# Interface mutations in an antibody Fv designed against a Ralstonia LuxR-type protein

The starting design was an antibody Fv modelled against a mostly helical surface of an HTH luxR-type domain-containing protein from Ralstonia. All structures and binding effects were computed, and none was measured.

Target sequence: MLAERSPLAQLQERLAPHESRVLHLLLTEAAEKQIAEQLGLAISTTHSYITNVYRKFGVRGRAGLMSLWLKEMQNR

Starting design: VH: QVQLQQSGAELVKPGASVKISCKASGYTFTNYDMNWVKQRPGKGLEWIGQIIPLTGVTNYNGKFKGKATLTADKSSSTAYMQFSSLTSEDSAVYFCARDIPLNADEEQYWGQGTTLTVSS VL: DIQMTQTTSSLSASLGDRVSISCRASQDIGGFLNWYQQKPDGTVKLLIHYTNKLQSGVPSRFSGSGFGTDYSLTITNLEQEDIATYFCQQDKRYPMTFGAGTKLEIK

Co-folded model of the target and the binder:
């Protein structure tokens, strides 16, 4: 039987490089302004990327993303 | 202090397989993605692919798909690149490189390089 | 795939000079352009990410600019330690791609 990748891994395959970096930062306590500063992006551009990450993961915000991530950590 | 320590030089024959390791220390391994880069003598840098250590997700340059396989072992904080069916075109220095920093105060880190020589 | 072109393969300048190295993408990369330095000993370092953001520890004589498909790295007041090959790299889309590099020599 084939090993099946987790739902989170399947979603990460859809990310662009900058979206993978945004995801990693969203999993910290960094605010959107801090994320923008770290990535060297305008706040509005950063907000758009963050919103795209939420959309791709099927969540409405950071709390949903964190919940999905915590479930992933518990399953494996 | 962040370090990426690569395994030593390899001298192999055509058709062989080899596995190069990149051991990470000084940071949380699953917080950064890991890139692999090829450089043939006197040539530029060529991106091979990237692995996300937390989940094992990979993205490959199409030129290396089927040639290179990227894996990561979270328990040992080690990324691996395995080649198969080696030819002289695969002779190069191979680097692992942590993805660009998540913190503006950090530098990006590269391994010291692993020289692979494929010789008949 | 996004091709990155550095049309100048090598360039020679004097200490104290100002040089610019050009990099062109085959499509709009939205500023997702990084600059790397490779010293003669093979050591590679990130100088600039996202067009113009200097990495920690990089001298302020390095700067980056550009938008869309056209980018450049500028080095002012050239020093002996600036002997290196400089690569641009896009990280807008997978696969990430490098330019062929520009070797800087100092007379």
């Amino acid at each position: 039987m084939l090993a099946e990748r987790s739902p989170l891994a399947q979603l990460q395959e859809r990310l662009a490089p900058h979206e993978s970096r945004v995801l990693h930062l969203l999993l910290t306590e960094a605010a959107e302004k801090q994320i923008a500063e770290q990535l060297g992006l305008a706040i509005s551009t950063t907000h758009s990327y963050i919103t795209n990450v939420y959309r791709k993961f099927g969540v409405r915000g950071r709390a949903g993303l964190m919940s999905l991530w915590l479930k992933e950590m518990q399953n494996r | 202090q962040v370090q990426l320590q690569q395994s030593g030089a390899e001298l192999v024959k055509p058709g062989a397989s080899v596995k190069i390791s990149c051991k990470a220390s000084g940071y949380t391994f699953t917080n950064y993605d890991m890139n692999w880069v090829k450089q043939r003598p006197g040539k530029g840098l060529e991106w091979i692919g990237q692995i996300i250590p937390l989940t094992g997700v990979t993205n490959y340059n199409g030129k290396f798909k089927g040639k290179a396989t990227l894996t990561a072992d979270k328990s040992s904080s080690t990324a691996y690149m395995q080649f198969s069916s080696l030819t002289s075109e695969d002779s190069a220095v191979y680097f692992c490189a942590r993805d660009i920093p998540l913190n503006a105060d950090e530098e990006q880190y590269w391994g010291q390089g692993t020289t692979l020589t494929v010789s008949s | 795939d996004i091709q990155m072109t550095q049309t100048t393969s090598s360039l020679s300048a004097s200490l104290g000079d100002r040089v610019s190295i050009s990099c062109r993408a085959s499509q709009d990369i939205g500023g997702f352009l990084n600059w790397y330095q490779q010293k003669p000993d093979g050591t590679v370092k990130l100088l600039i990410h996202y067009t113009n953001k200097l990495q920690s520890g990089v001298p302020s004589r390095f700067s980056g600019s550009g938008f869309g498909t056209d980018y450049s790295l500028t080095i002012t007041n050239l020093e002996q330690e600036d002997i290196a090959t400089y690569f641009c790299q896009q990280d807008k889309r997978y696969p990430m791609t490098f330019g062929a590099g520009t070797k800087l020599e100092i007379k």

Binder residues carry the prefix H: (heavy chain) or L: (light chain) and are numbered sequentially along each chain; target residues have no prefix. Initially, H:D99 and L:D91 formed salt bridges with R21, against which H:I100 rested. CDR-H2 lay along A9, Q12 and E13 and reached W69, while the light chain covered A16 to H18, G40, L41 and Y49. Each mutant was built from, and compared with, the best design so far, termed the baseline.

(1) The first mutant combined H:I52T, at a CDR-H2 residue resting on Q12, with H:N103K, at a CDR-H3 residue grazing Q38. Against the starting design, the predicted advantage went to the mutant, which became the baseline. H:T52 kept the Q12 contact and added a hydrogen bond, whereas H:K103 stayed peripheral. A hydroxyl plausibly suited the glutamine amide, although neither mutation was tested alone.

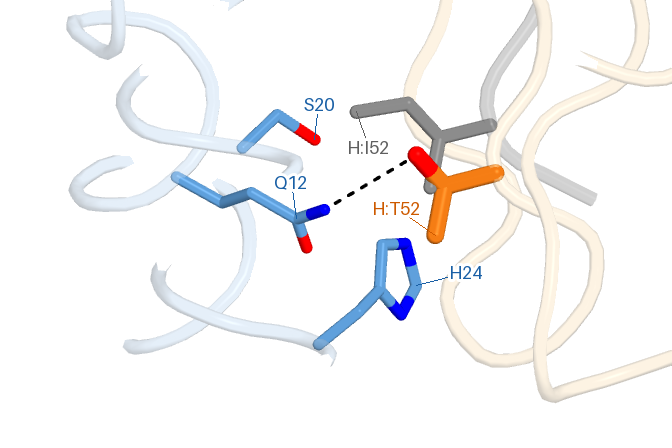
H:I52T beside Q12, S20 and H24, with the old side chain gray, the new one orange and target residues blue. In every panel, a dashed line is a polar contact in that particular model; the text goes by what most predictions agree on, which may be fewer bonds.

(2) H:L54G removed a side chain touching W69 and M73, and L:Y94R replaced a CDR-L3 ring covering A16 and P17. Predicted affinity stood below that of the baseline. The arginine hydrogen-bonded to S20 and the L15 backbone, but the glycine made no lasting contact and H:D33 lost its bond to S20. The new polar contacts probably did not repay the lost hydrophobic packing.

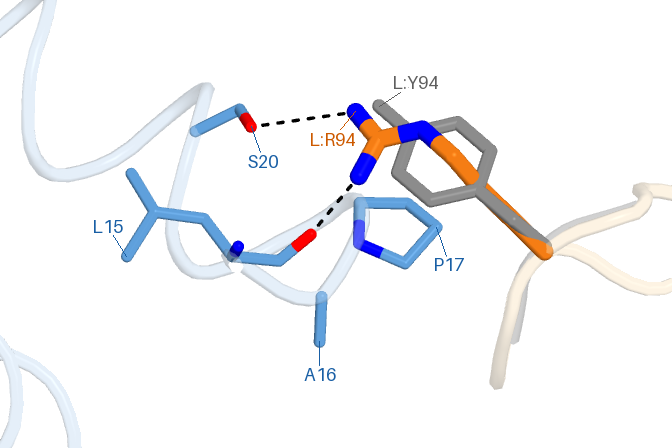
L:Y94R beside L15, A16, P17 and S20.

(3) H:N31G altered a CDR-H1 residue whose backbone bonded to H24, and L:M96G removed a side chain touching P17. The binder ended up with about the same predicted affinity, and the baseline was kept. H:G31 only brushed H24 and L:G96 left P17, suggesting that neither original contact contributed much.

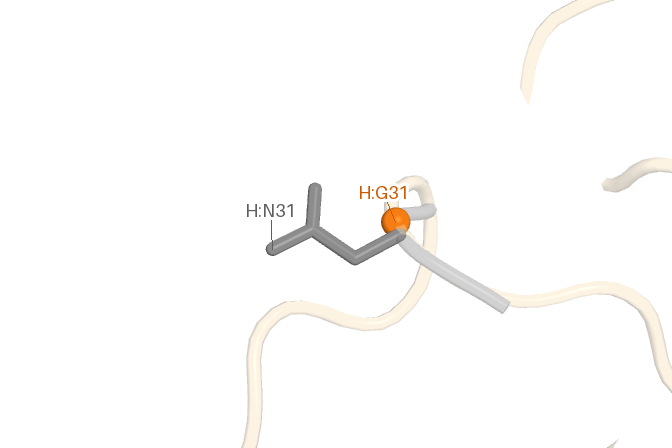
H:N31G, with no target residue near enough to be drawn.

(4) In CDR-H3, H:I100G removed the side chain lying against R21, and H:K103I replaced the lysine near Q38. The resulting binder was predicted to grip far less firmly than the baseline. No reliable complex emerged, so new contacts could not be assigned; lost support for R21 was one possible cause.

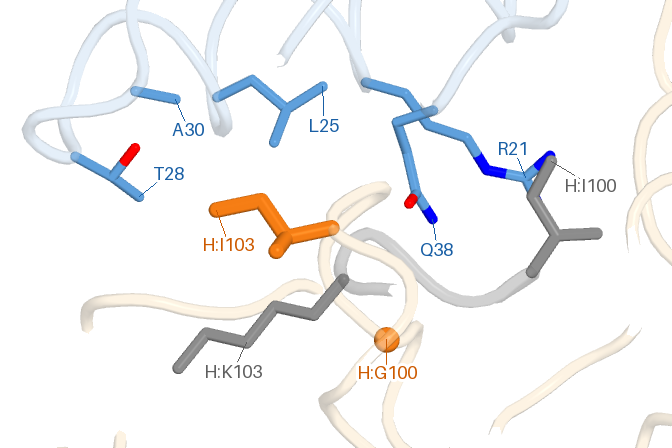
H:I100G and H:K103I with R21, L25, T28, A30 and Q38.

(5) H:D33E lengthened the CDR-H1 acid bonded to S20 and H24, while H:P101M replaced a CDR-H3 proline skirting Q38. The computed comparison favored the baseline. H:E33 kept both bonds and H:M101 reached H24 and L25, but H:V57 lost E13 and L:F32 lost L41. The longer side chains may have displaced the binder at other points.

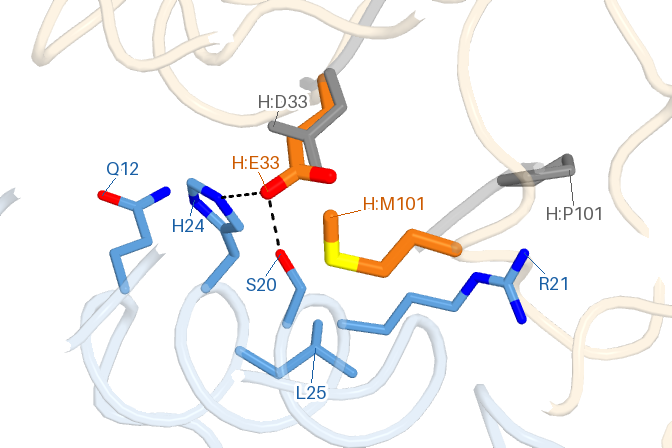
H:D33E and H:P101M with Q12, S20, R21, H24 and L25.

(6) H:N59H in CDR-H2 and H:A104P in CDR-H3 changed residues that scarcely reached E13 and Q38, respectively. Modelled affinity rose above that of the baseline, and both were carried forward. H:H59 lay against E13 and bonded to its backbone, while H:T55 took over packing against Q12 from H:T52. The imidazole may have supplied useful reach, and the proline, still marginal to Q38, may have stiffened its loop.

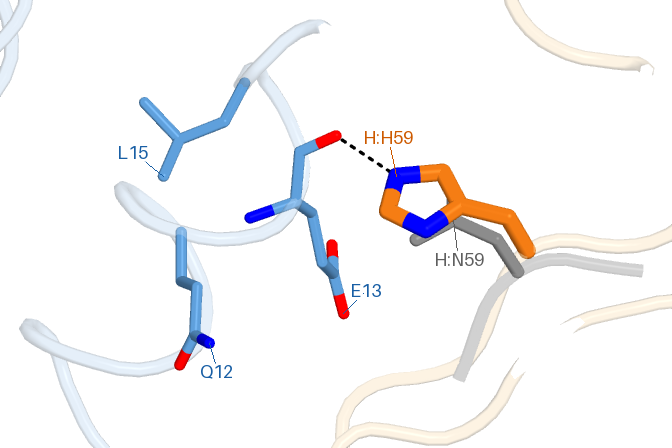
H:N59H beside Q12, E13 and L15.

(7) H:Y32F removed a hydroxyl from a ring grazing H24, and L:F32Y added one to the CDR-L1 ring contacting H18, L41 and Y49. In the prediction, this mutant ended up binding far worse. H:F32 remained peripheral, while L:Y32 hydrogen-bonded to H18 but left L41 and Y49. Contacts from CDR-L2 to G40 also disappeared, so accommodating the hydroxyl may have shifted the light chain.

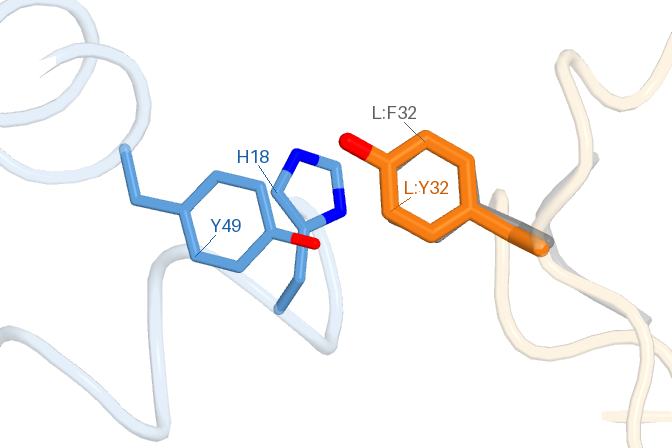
L:F32Y beside H18 and Y49, with the old binder superimposed on the new pose.

(8) H:L54I changed the leucine on W69 and M73, and L:Y94I the tyrosine over A16 and P17. Together they yielded a binder expected to hold the target far less firmly. It could not be placed with confidence, leaving no contacts to explain the result. Beta-branched isoleucine may have fitted either site poorly despite being hydrophobic.

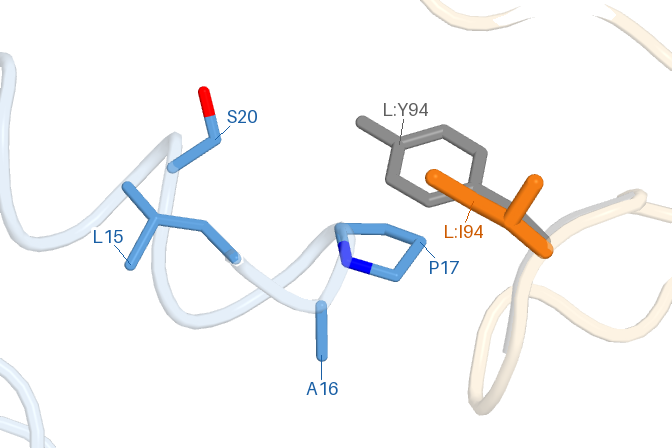
L:Y94I with L15, A16, P17 and S20.

(9) H:V57Q replaced the CDR-H2 valine seated on A9, Q12 and E13, and L:Y94W enlarged the ring over A16 and P17. The predicted advantage lay heavily with the baseline. H:Q57 bonded to R5 and L:W94 to the L15 backbone, but the bonds from H:D33 to S20 and H:H59 to E13 vanished. Extra bulk probably disturbed the existing fit.

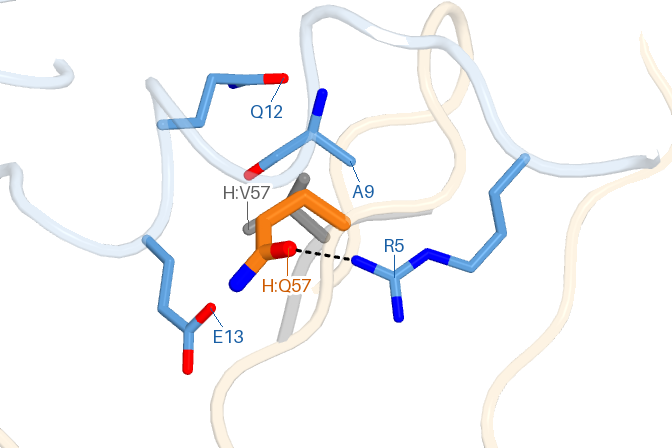
H:V57Q beside R5, A9, Q12 and E13.

(10) H:V57L extended the same valine on A9, Q12 and E13, while H:I100M replaced the isoleucine against R21. Computed affinity fell below that of the baseline. Both new residues kept those partners, yet H:H59 lost its E13 bond and H:L102 its R21 contact. The same losses had accompanied H:Q57, suggesting that longer side chains there crowded the interface.

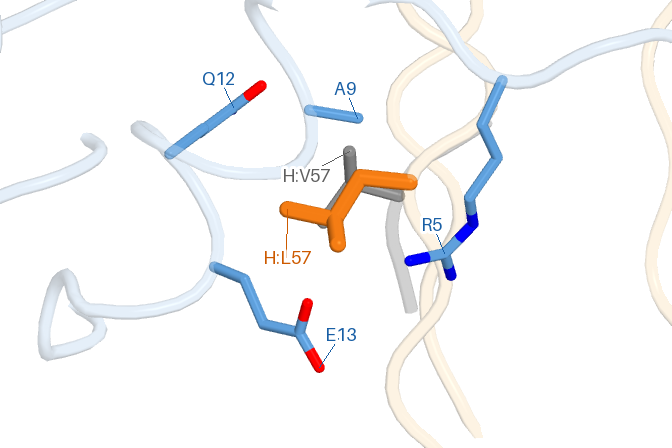
H:V57L beside R5, A9, Q12 and E13.

(11) H:N31S shortened the residue whose backbone bonded to H24, and H:V57T put a hydroxyl into the contact with A9, Q12 and E13. The binder ended up with better predicted binding and became the baseline. H:S31 preserved its bond, and H:T57 bonded to the A9 backbone while still touching Q12 and E13. Threonine plausibly added polarity without bulk, though its contribution was not isolated.

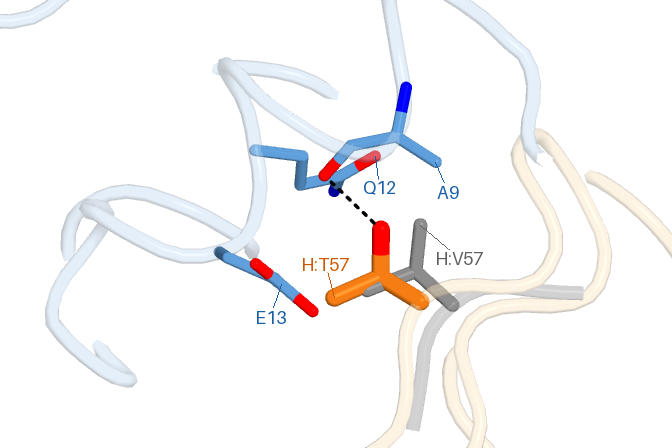
H:V57T beside A9, Q12 and E13.

(12) H:I100Q made the residue against R21 polar, and H:K103N reverted a lysine whose backbone now bonded to Q38. The pair gave a much weaker modelled grip than the baseline. H:Q100 still met R21, but the Q38 bond was lost, as was the contact of L:H49 with L39. Glutamine may have supported the arginine's aliphatic stem poorly, and the reversion may have compounded this.

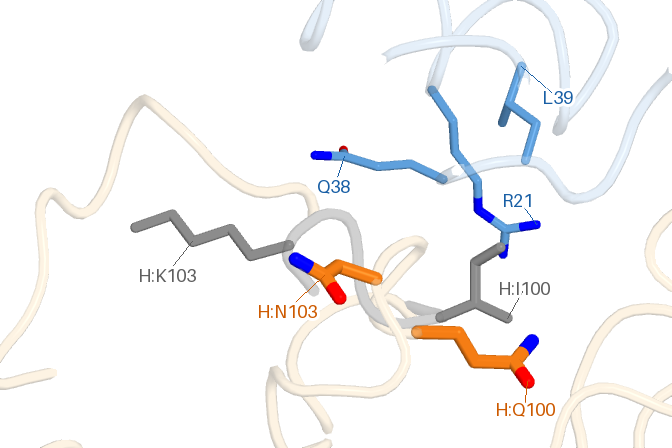
H:I100Q and H:K103N with R21, Q38 and L39.

(13) H:I100V trimmed the side chain on R21, and L:K53W replaced a CDR-L2 lysine that touched G40 and bonded to the E37 backbone. The prediction favored the baseline by a wide margin. Contacts with R21 and G40 persisted, but the E37 bond disappeared and L:H49 again left L39. Either the bulky indole or reduced cover for R21 could have been responsible.

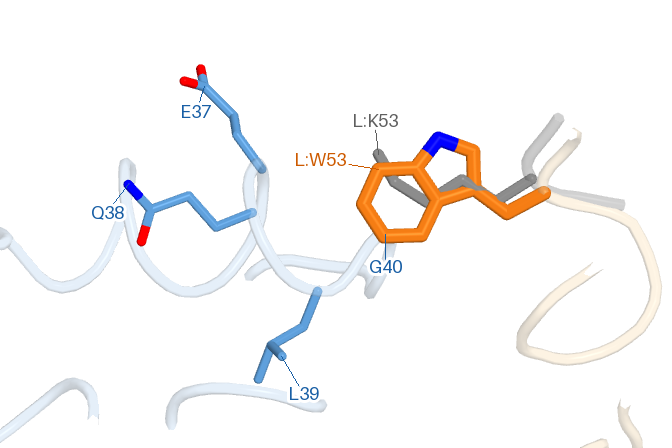
L:K53W beside E37, Q38, L39 and G40.

(14) H:S31T added a methyl group to the residue bonded to H24, and L:M96P replaced the methionine on P17. Expected affinity stood below that of the baseline. The H24 bond and P17 contact were lost, as was the bond from H:T57 to A9. Because mutant 3 had tolerated the first two losses, strain from proline or the branched threonine seemed a likelier cause.

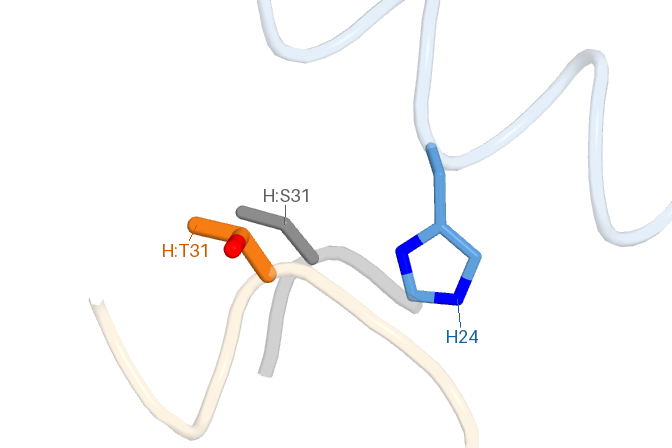
H:S31T beside H24.

(15) H:L54Y enlarged the leucine on W69, and H:H59N reverted the histidine bonded to E13. As modelled, the binder ended up binding far worse. H:Y54 spread over W69, E72 and M73 and bonded to the target backbone, but H:N59 hardly reached E13 and H:K103 lost its Q38 bond. The tyrosine's contacts apparently could not offset these losses, or carried a cost of their own.

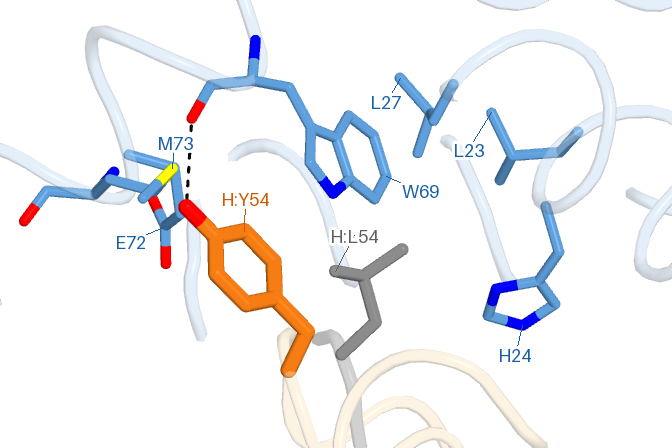
H:L54Y with L23, H24, L27, W69, E72 and M73.

(16) H:H59N, at the E13 contact, was next combined with L:F32T, at the ring on H18, L41 and Y49, and L:K92V, at a lysine skimming A16 to H18. This yielded a binder predicted to grip far less firmly. L:T32 retained only H18, while H:N59 and L:V92 made glancing contacts. Loss of the histidine, the phenyl ring or both was the probable cause.

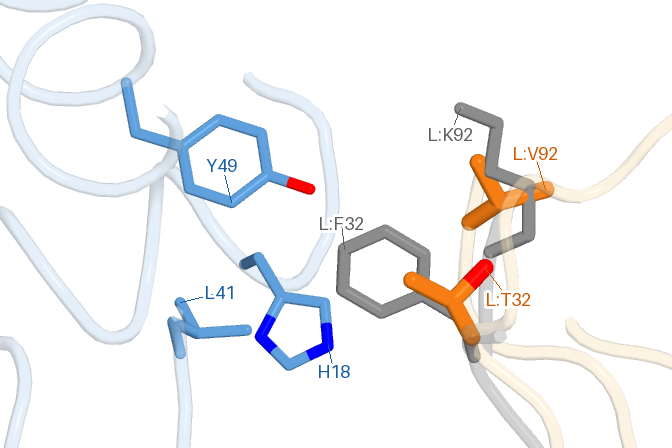
L:F32T and L:K92V with H18, L41 and Y49.

(17) H:T55N changed a CDR-H2 residue that touched A9 and bonded to Q12; H:T58S and H:D105G changed residues without stable target contacts. The computed advantage went to the mutant, and all three were retained. H:N55 kept the Q12 bond and reached W69, and H:T52 regained its Q12 bond, although those from H:D33 to S20 and H:T57 to A9 lapsed. H:S58 grazed E13 and H:G105 remained clear of the target. A better polar arrangement around Q12 may have helped, as might altered CDR-H3 charge or flexibility.

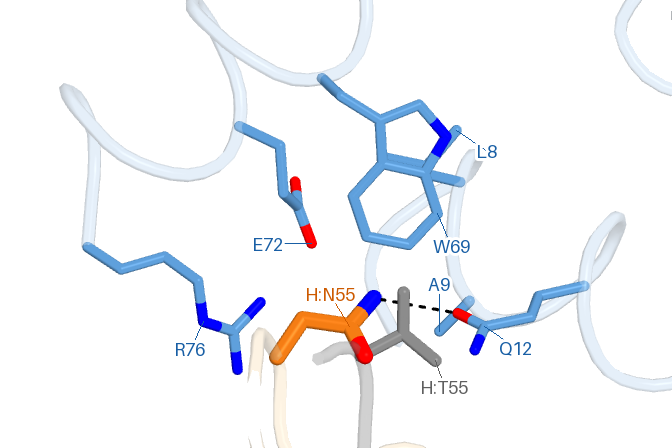
H:T55N with L8, A9, Q12, W69, E72 and R76.

(18) H:D33L, H:N55L and H:T57I made three polar residues hydrophobic; the first had bonded to H24 and the others to Q12. Predicted affinity stood far below that of the baseline. All three still touched the target, with H:L55 reaching L23 and L27, but their bonds to H24 and Q12 were gone and H:L54 left W69 and M73. Nonpolar contact apparently could not replace the hydrogen bonds that positioned these loops.

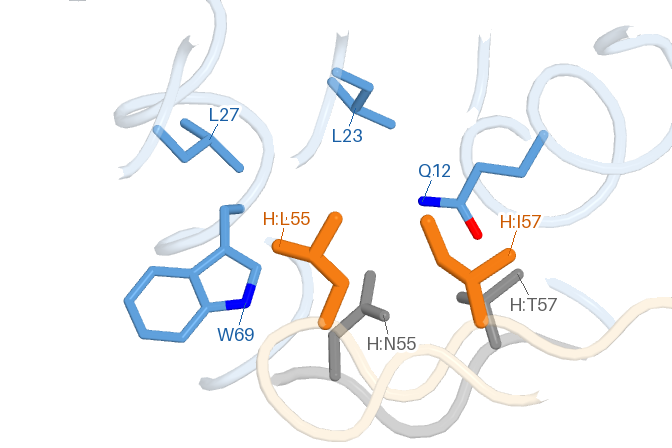
H:N55L and H:T57I with Q12, L23, L27 and W69, the old binder superimposed on the new pose.

Mutant 17 was the best design overall, with a confidently modelled interface and far better predicted binding than the start. It carried H:N31S, H:I52T, H:T55N, H:V57T, H:T58S, H:N59H, H:N103K, H:A104P and H:D105G.

Final design: VH: QVQLQQSGAELVKPGASVKISCKASGYTFTSYDMNWVKQRPGKGLEWIGQITPLNGTSHYNGKFKGKATLTADKSSSTAYMQFSSLTSEDSAVYFCARDIPLKPGEEQYWGQGTTLTVSS VL: DIQMTQTTSSLSASLGDRVSISCRASQDIGGFLNWYQQKPDGTVKLLIHYTNKLQSGVPSRFSGSGFGTDYSLTITNLEQEDIATYFCQQDKRYPMTFGAGTKLEIK

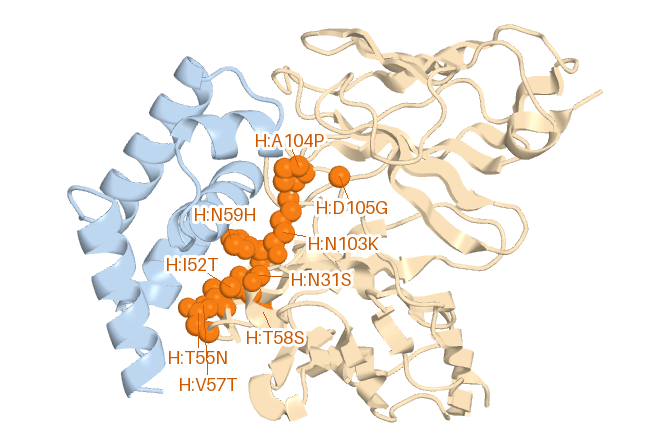
The final complex, with the target pale blue, the binder pale orange and side chains that differ from the start as orange spheres.

Since mutations always came in groups, preferences at single positions remained inferences. The predictions favored compact polar residues around Q12 (H:T52, H:N55 and H:T57), histidine at H:59 for E13, and aspartate at H:33 for H24. R21 was held by H:D99 and L:D91 and flanked by H:L102, none of which was varied, and by H:I100, whose every replacement accompanied weaker predicted binding. The favored packing residues were leucine at H:54 against W69 and M73, phenylalanine at L:32 against H18, L41 and Y49, and tyrosine at L:94 over L15 to P17. The predictions disfavored longer side chains at H:57, reshaping those packing residues even conservatively, and making the partners of Q12 and H24 hydrophobic.